# Tuning an antibody Fv against a CdiI immunity protein

The target is a CdiI immunity protein domain-containing protein from Bacteroidales: MNSDLLFYLFNDFIGGADDDNLSMKYLNLDLNDSCSLRKFICDEIKPFFEAHFSLAQKEELYAFLLKLESGEIKLDVNEFENQLFPFNTPNNLHGFYKIIRNVLYE

The starting antibody Fv is: VH: EVQLVESGGGLVQPGGSLRLSCAASGYTFGYREVHWVRQAPGKGLEWVGYNTALVDYSNYNEKFKGRFTISSDKSKNTAYLQMNSLRAEDTAVYYCSRESVDGALDYWGQGTLVTVSS VL: DIQMTQSPSSLSASVGDRVTITCRASQAINDQLAWYQQKPGKAPKLLIYSASSLHTGVPSRFSGSGSGTDFTLTISSLQPEDFATYYCQEYYSLPPTFGQGTKVEIK

This is the structural model for those sequences.
């Protein structure tokens, strides 16, 4: 499994993100609100995904997200979900990864 | 005009097998989960499982694991529910439904009746 | 598994009435709840997703509210075509689960 594609996809929001204006735009966004999460992924993540992912990378990510959604794979607590700046940590990883996958593969 | 059409229902004896088909059209088949949901006569809705055809991945209600298998054929835009070791309590209308980008089941087929009776 | 409890299990109402159906989850499910309408002999139809968002083509007399554990479907002025059974469904986790249904009948 390759979590590197998740970090690549969310590069602008990982750790101390370099774009202060982008961080301030989303300072109060709640990742547990499905409508807000869908809009965020559609506006900020999907364009990068479509521009920079090959077909093979898209299929690899699809399978990886499915396994995260089902709980077949779990990332370490200090991995991806806890590094998304400026956001809160999602309280339901099944729903979180499902929304990401559904928006990206629309 | 998204359409889902179930077929393959019928009368079968206890212990028998049956394969249901769900022919899909009007959308990119591989990207969306196709769910199987059943409804026994006069009862509510019960989730059976789903498949997504892009990578042929399935997930099941534990109640049916080992007896039911969900699969797909992306080249035919068709999902399948293989039911084995059928019991009287499996008598139900079986629906296939597409999961929307929002997570809900936004399109449903008409259903196909499975009757398990001696 | 999450348990979804609907109430009432049935109700009788007249055309024009305001109808309220509730659905309670056994644990918090954020806003990840759908409402379906089912008429006899027909497949369910999606009404509401994400607790409060109206599905395309659904009349505005239908509305949904709630988050966490307590959710409500409201029909502001019941029409003859609204006599049906209504189901809530959570998609917060696997397996997704349905409520037992609420049958709305003509008074």
């Amino acid at each position: 499994m390759n979590s590197d594609l998740l970090f690549y996809l969310f590069n602008d929001f990982i750790g101390g993100a370099d774009d202060d204006n982008l961080s301030m735009k989303y300072l109060n966004l709640d990742l547990n609100d499905s409508c807000s999460l869908r809009k965020f992924i559609c506006d900020e993540i999907k364009p990068f995904f479509e521009a920079h992912f090959s077909l093979a990378q898209k299929e690899e990510l699809y399978a990886f997200l499915l396994k995260l959604e089902s709980g077949e794979i779990k990332l370490d607590v200090n991995e991806f979900e806890n590094q998304l700046f400026p956001f809160n940590t999602p309280n339901n990883l099944h729903g979180f990864y499902k929304i990401i996958r559904n928006v990206l593969y629309e | 005009e998204v359409q889902l059409v179930e077929s393959g229902g019928g009368l079968v004896q206890p212990g028998g097998s049956l394969r249901l088909s769900c022919a899909a059209s009007g959308y990119t088949f591989g990207y969306r989960e196709v769910h199987w949901v059943r409804q026994a006569p006069g009862k509510g809705l019960e989730w059976v499982g789903y498949n997504t055809a892009l990578v042929d991945y399935s997930n099941y209600n534990e109640k049916f694991k080992g007896r039911f298998t969900i699969s797909s054929d992306k080249s035919k835009n068709t999902a399948y529910l293989q039911m084995n070791s059928l019991r009287a309590e499996d008598t139900a209308v079986y629906y296939c439904s597409r999961e929307s980008v929002d997570g809900a089941l936004d399109y449903w087929g008409q259903g196909t009746l499975v009757t398990v009776s001696s | 598994d999450i348990q979804m409890t609907q109430s009432p299990s049935s109700l009788s109402a007249s055309v024009g009435d305001r109808v309220t159906i509730t659905c309670r989850a056994s644990q918090a499910i954020n806003d990840q709840l759908a409402w379906y309408q089912q008429k006899p002999g027909k497949a369910p139809k999606l009404l509401i997703y994400s607790a409060s968002s109206l599905h395309t083509g659904v009349p505005s007399r239908f509305s949904g509210s709630g988050s966490g554990t307590d959710f409500t479907l409201t029909i502001s002025s019941l029409q003859p075509e609204d006599f049906a059974t209504y189901y809530c469904q959570e998609y917060y986790s696997l397996p997704p689960t349905f409520g037992q249904g609420t049958k709305v009948e003509i008074k």

Numbering is sequential along each chain. Antibody residues are marked VH or VL, and unmarked residues belong to the target. Every structure and outcome here is computed, with no binding experiment behind it.

The site spans several helices and nearby loops. VH covers Tyr62 and Leu66 and pairs acidic side chains with Arg38, Lys98 and Arg101, while VL hydrogen bonds to Ser34, Asn91 and Asn92. Each mutant is built from and compared with the template, the best design so far.

## VH Tyr31Arg, VH Gly103Ala and VL Gln32Phe

Do these swaps hold the target more firmly than the starting design does? No, the predicted hold is far weaker.

In the template, VH Tyr31 rests against Tyr105, VH Gly103 grazes Asn102 and VL Gln32 hydrogen bonds to Asn92. Losing the tyrosine ring or the glutamine amide could be costly, but the mutant has no reliable placement to check.

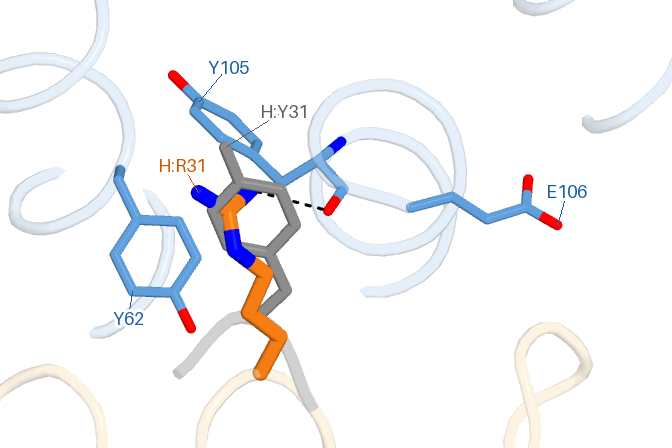
VH Tyr31Arg near Tyr62, Tyr105 and Glu106, with the old side chain gray, the new one orange and target residues blue. Dashes in these pictures mark polar contacts in a single prediction; a bond that most other predictions lack is treated as absent in the text.

## VH Val101Tyr, VL Asp31Gln and VL Tyr92Leu

How does this trio change affinity? It is predicted to fall sharply.

VH Val101 lies against Asn102 and Glu106, VL Asp31 hydrogen bonds to Ser34, and VL Tyr92 leans on Asn92. All three side chains change shape, and with the new binding geometry uncertain, none can be singled out.

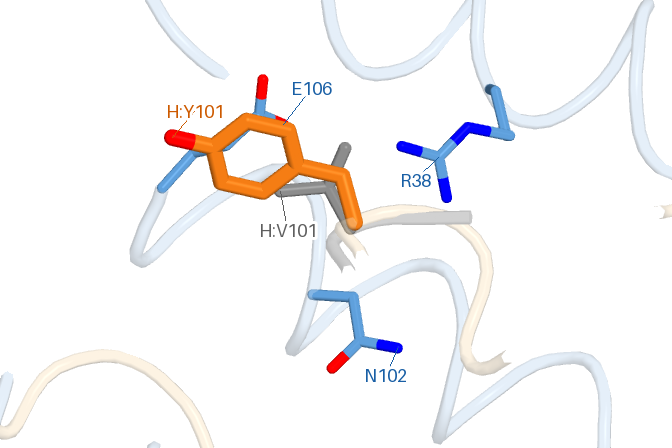
VH Val101Tyr beside the target's Arg38, Asn102 and Glu106.

## VH Gly30Lys and VH Thr52Val

Is this pair likely to make the antibody stickier? Yes, it is predicted to be stickier, and the mutant becomes the template.

VH Val52 covers Tyr62 and Leu66 as threonine did, with a methyl replacing the hydroxyl, which plausibly suits this greasy patch. VH Lys30, like glycine, only brushes Tyr62. Elsewhere, VL Tyr92 gains a hydrogen bond to the Asn91 backbone and VL Leu94 leaves Ser70. Either swap could supply the benefit.

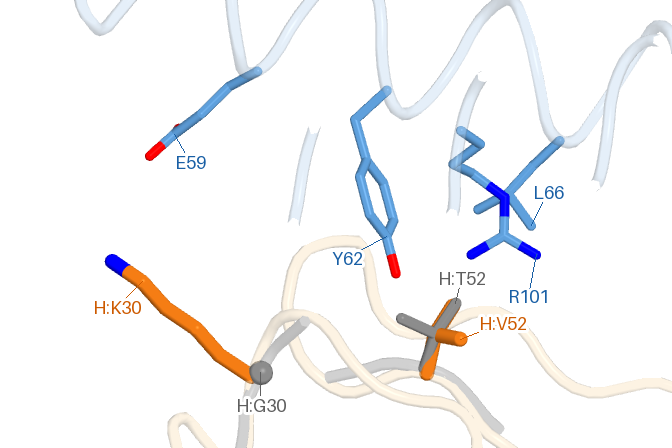
VH Thr52Val and VH Gly30Lys with the target's Glu59, Tyr62, Leu66 and Arg101.

## VH Val52Met and VL Tyr92Ser

Does this mutant grip more firmly than the new template? No, its computed grip is much looser.

Methionine may be too long for valine's place on Tyr62 and Leu66, and serine has no ring to lay against Asn92. Both are inferences from the template, since no dependable complex emerges.

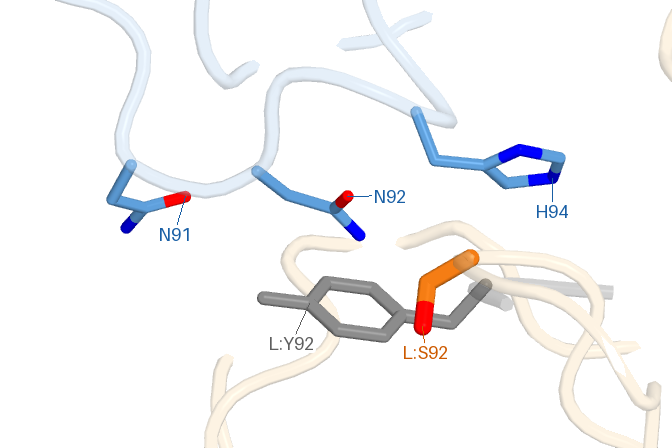
VL Tyr92Ser near the target's Asn91, Asn92 and His94.

## VH Val101Ile and VL Gln32Glu

What do these swaps do to affinity? They lower it in the prediction.

VH Ile101 still touches Glu106, and its backbone now hydrogen bonds to Arg38 and Asn102. However, VL Glu32 loses glutamine's bond to Asn92, perhaps because a carboxylate cannot donate a hydrogen bond. VL Asn30 and VL Tyr92 also lose their bonds to Asn91, so the VL losses may outweigh the VH gains.

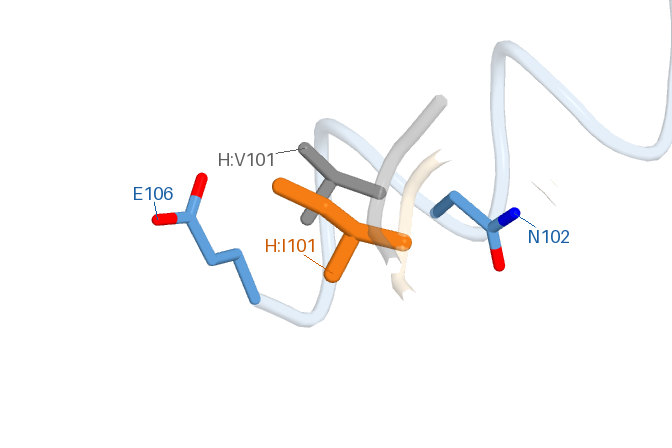
VH Val101Ile against the target's Asn102 and Glu106.

## VH Tyr50Val and VL Asp31Gly

Should we expect a stickier antibody here? No, it is predicted to be far less sticky.

VH Tyr50 only skims Leu66, whereas VL Asp31 hydrogen bonds to both the backbone and side chain of Ser34. Glycine removes that carboxylate and may loosen the loop, though the mutant's position is too uncertain to confirm this.

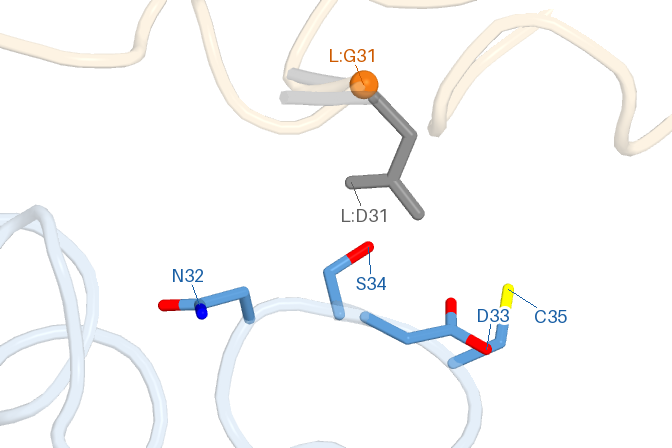
VL Asp31Gly, laid onto the template's pose, with the target's Asn32, Asp33, Ser34 and Cys35.

## VH Glu33Arg and VL Tyr92His

Is the target bound more firmly after these swaps? No, modelled binding is far weaker.

VH Glu33 forms salt bridges with Lys98 and Arg101, despite the like charge of nearby Glu69. Arginine would probably repel those partners, while histidine shrinks the ring that meets Asn92. No convincing bound arrangement remains.

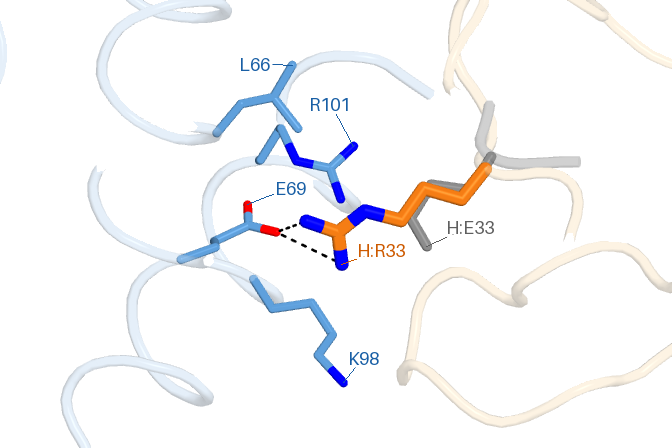
VH Glu33Arg among the target's Leu66, Glu69, Lys98 and Arg101.

## VH Tyr31Phe, VH Leu54Val and VH Val101Pro

How does affinity respond to this set? The prediction is a steep drop.

VH Tyr31, beside Tyr105, loses its hydroxyl, and VH Leu54, on Glu59 and Tyr62, is shortened. Proline constrains the backbone near Glu106. Any of these could matter, and the mutant cannot be placed well enough to tell.

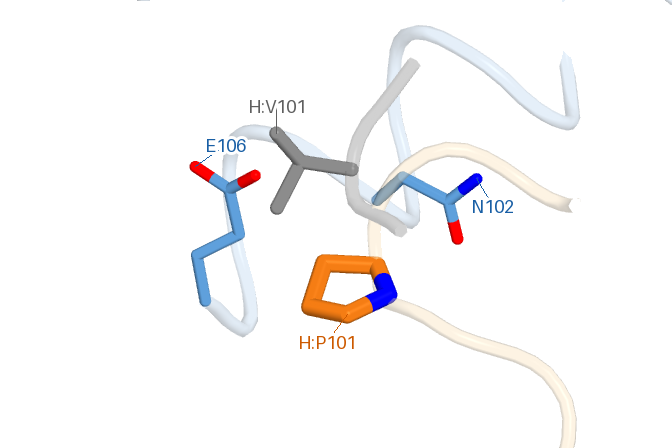
VH Val101Pro next to the target's Asn102 and Glu106.

## VH Val55Thr and VL Pro95Gln

Are these swaps likely to add stickiness? Yes, predicted binding improves, and both enter the template.

VH Thr55 sits on Ala63 and Leu66, whereas valine met Tyr62. VH Lys30 now forms a salt bridge with Glu59 and VL Leu94 returns to Ser70, although VH Tyr57 loses its hydrogen bonds to Ser70 and Glu72. VL position 95 has no lasting target contact before or after, so any contribution is presumably indirect.

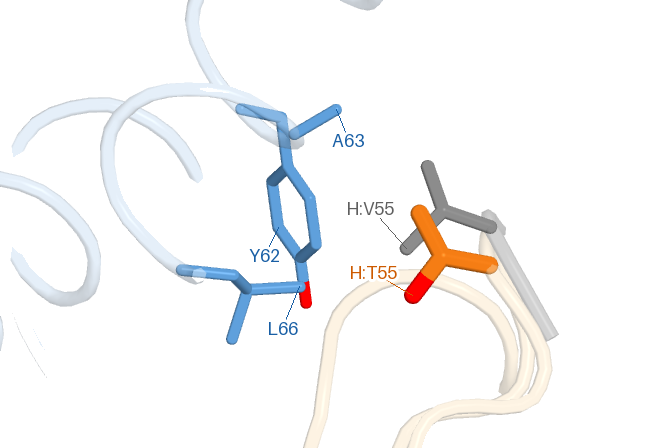
VH Val55Thr beside the target's Tyr62, Ala63 and Leu66.

## VH Glu99Leu, VH Val101Arg and VL Tyr91Asn

Does this combination hold on more firmly than the template? Yes, the predicted hold is firmer, and all three swaps carry forward.

VH Leu99 gives up glutamate's salt bridge to Lys98 and hydrogen bond to Asn102. VH Arg101 trades contact with Glu106 for a backbone hydrogen bond to Arg38, and sits near positive Lys46. VL position 91 makes no steady contact either way.

Elsewhere, VH Thr28 gains a hydrogen bond to the Glu106 backbone and VH Tyr31 one to Glu59, but VH Asp102 loses its bridge to Arg38 and VL Gln32 its bond to Asn92. These mixed changes do not readily explain the gain.

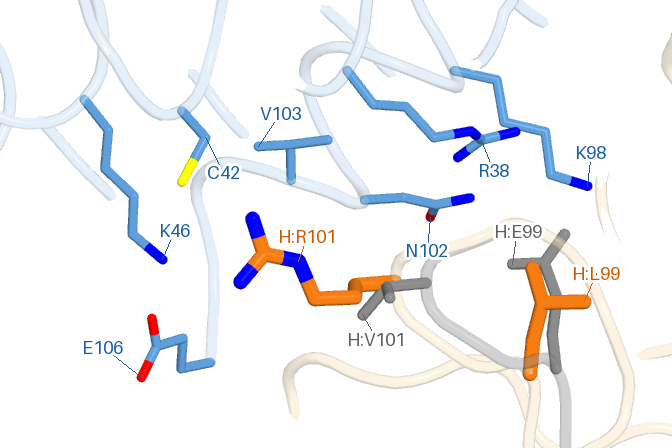
VH Val101Arg and VH Glu99Leu with target residues including Arg38, Lys46, Lys98, Asn102 and Glu106.

## VH Asp102Gly, VL Asp31Val and VL Tyr92Phe

Which way does affinity move with these swaps? Computed affinity falls a long way.

Valine cannot reproduce the hydrogen bonds from VL Asp31 to Ser34 and Cys35. VL Phe92 still touches Asn92 but loses its backbone bond there. The antibody shifts, and VL Asn30 lets go of Asn32 and Asn91. VH position 102 merely grazes the target in both designs, suggesting trouble mainly in VL.

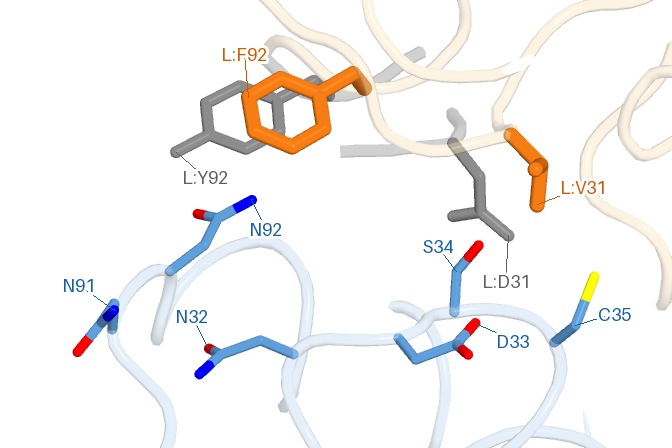
VL Asp31Val and VL Tyr92Phe with the target's Asn32 through Cys35, Asn91 and Asn92.

## VH Lys30Tyr and VL Leu94Glu

Is this mutant likely to be stickier? No, it is expected to be less sticky.

VH Tyr30 only brushes Tyr62 and forfeits lysine's salt bridge to Glu59, which VH Tyr31 also releases. VL Glu94 lies on His94, whereas leucine met Glu69, possibly because the two acids repel each other.

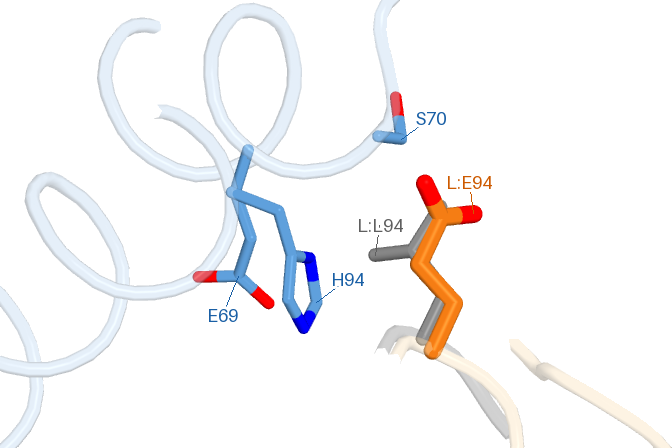
VL Leu94Glu near the target's Glu69, Ser70 and His94.

## VH Leu99Val, VH Ser100Lys and VL Ser53Arg

Do these swaps tighten the grip? No, the predicted grip is far weaker.

The original residues make only glancing contact, the VH pair around Asn102 and VL Ser53 at Cys35, so lost contacts explain little. Long, positive side chains may crowd these spots, but there is no trustworthy complex to inspect.

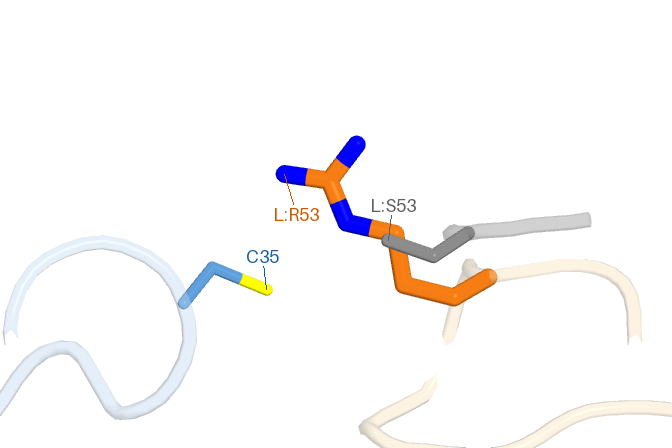
VL Ser53Arg beside the target's Cys35.

## VH Tyr31Leu and VH Tyr57Phe

How does replacing these tyrosines affect affinity? It drops steeply in the prediction.

VH Leu31 keeps its backbone bond to Tyr62 and touches Glu106, but loses Glu59 and Tyr105. VH Lys30 and VH Leu54 also leave Glu59, and VH Thr28 loses its bond to Glu106. New VL contacts with Arg38 and His94 apparently fail to compensate. VH Phe57 retains Leu66 and Ser70, making the leucine swap the likelier cause.

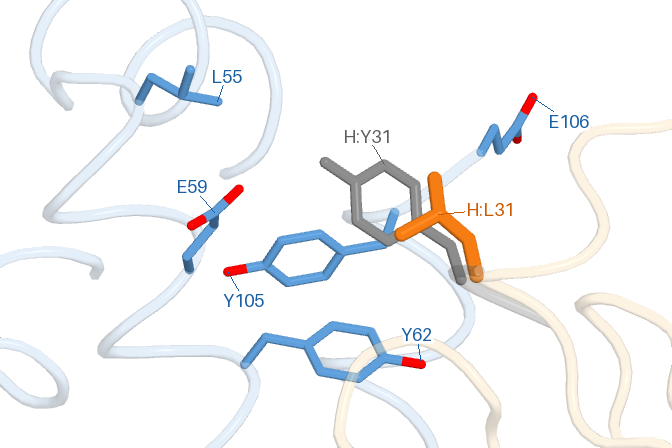
VH Tyr31Leu among the target's Leu55, Glu59, Tyr62, Tyr105 and Glu106.

## VH Leu99Arg and VL Tyr92Glu

Are these new charges likely to make the antibody stickier? No, it is modelled as much less sticky.

Arginine brings positive charge to where leucine skims Lys98, and glutamate removes the ring resting on Asn92. Repulsion and lost packing are both plausible, though how the mutant would sit is unresolved.

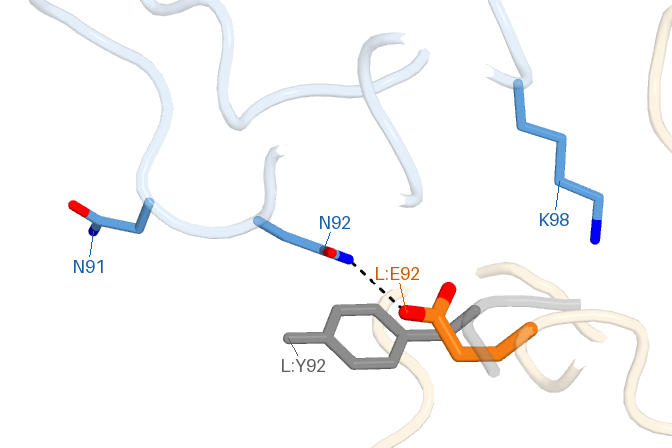
VL Tyr92Glu with the target's Asn91, Asn92 and Lys98.

## VH Tyr57Phe and VL Asn30Asp

Does this pair leave the target more firmly bound? No, predicted binding is weaker.

VH Phe57 again keeps tyrosine's contacts with Leu66 and Ser70. VL Asp30 still bonds to Asn91 but loses Asn32, perhaps for lack of an amide donor. VL Asp31 also loses its bond to the Cys35 backbone, while VL Leu94 picks up His94.

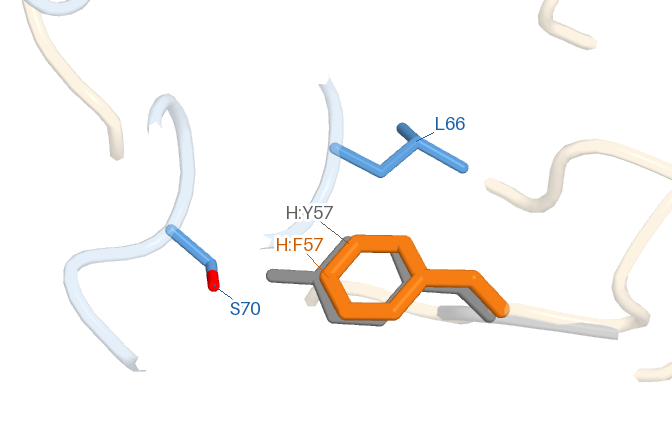
VH Tyr57Phe against the target's Leu66 and Ser70.

## The swaps carried forward

The best design combines VH Gly30Lys, Thr52Val, Val55Thr, Glu99Leu and Val101Arg with VL Tyr91Asn and Pro95Gln. It is predicted to bind far better than the start, through a confidently modelled interface.

Its sequence is: VH: EVQLVESGGGLVQPGGSLRLSCAASGYTFKYREVHWVRQAPGKGLEWVGYNVALTDYSNYNEKFKGRFTISSDKSKNTAYLQMNSLRAEDTAVYYCSRLSRDGALDYWGQGTLVTVSS VL: DIQMTQSPSSLSASVGDRVTITCRASQAINDQLAWYQQKPGKAPKLLIYSASSLHTGVPSRFSGSGSGTDFTLTISSLQPEDFATYYCQENYSLQPTFGQGTKVEIK

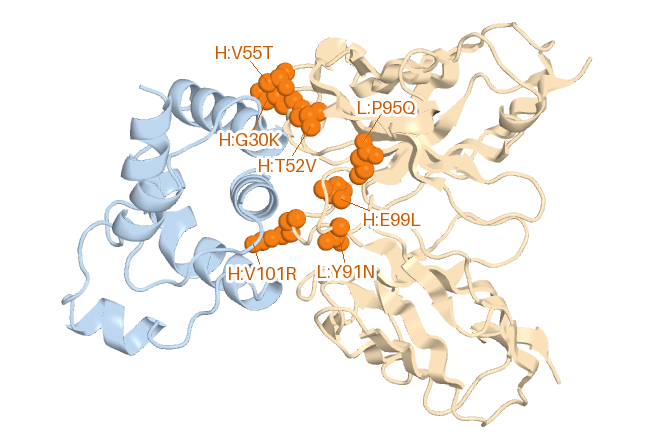
The whole final complex, with the target pale blue, the antibody pale orange and side chains that differ from the start as orange spheres.

## What this target wants

No swap is tested alone, so these preferences are inferences. On the helix running from Glu59 to Ser70, the predictions favor compact packing from VH Val52, VH Leu54 and VH Thr55, flanked by VH Tyr57 and VL Leu94. They also favor a positive VH Lys30 and an aromatic, hydrogen-bonding VH Tyr31 at Glu59, plus an acidic VH Glu33 facing Lys98 and Arg101.

Around Ser34 and Asn92, they favor the amide of VL Asn30, the short carboxylate of VL Asp31 and the ring of VL Tyr92. Some salt bridges appear dispensable, since the design with VH Leu99 and VH Arg101 comes out ahead despite that loop losing its bridges to Lys98 and Arg38.

The predictions argue most consistently against replacing VH Tyr31, VL Asp31 or VL Tyr92, since every mutant that does so fares far worse. More tentatively, they discourage arginine near Lys98 and added acids at VL positions 30, 32 and 94.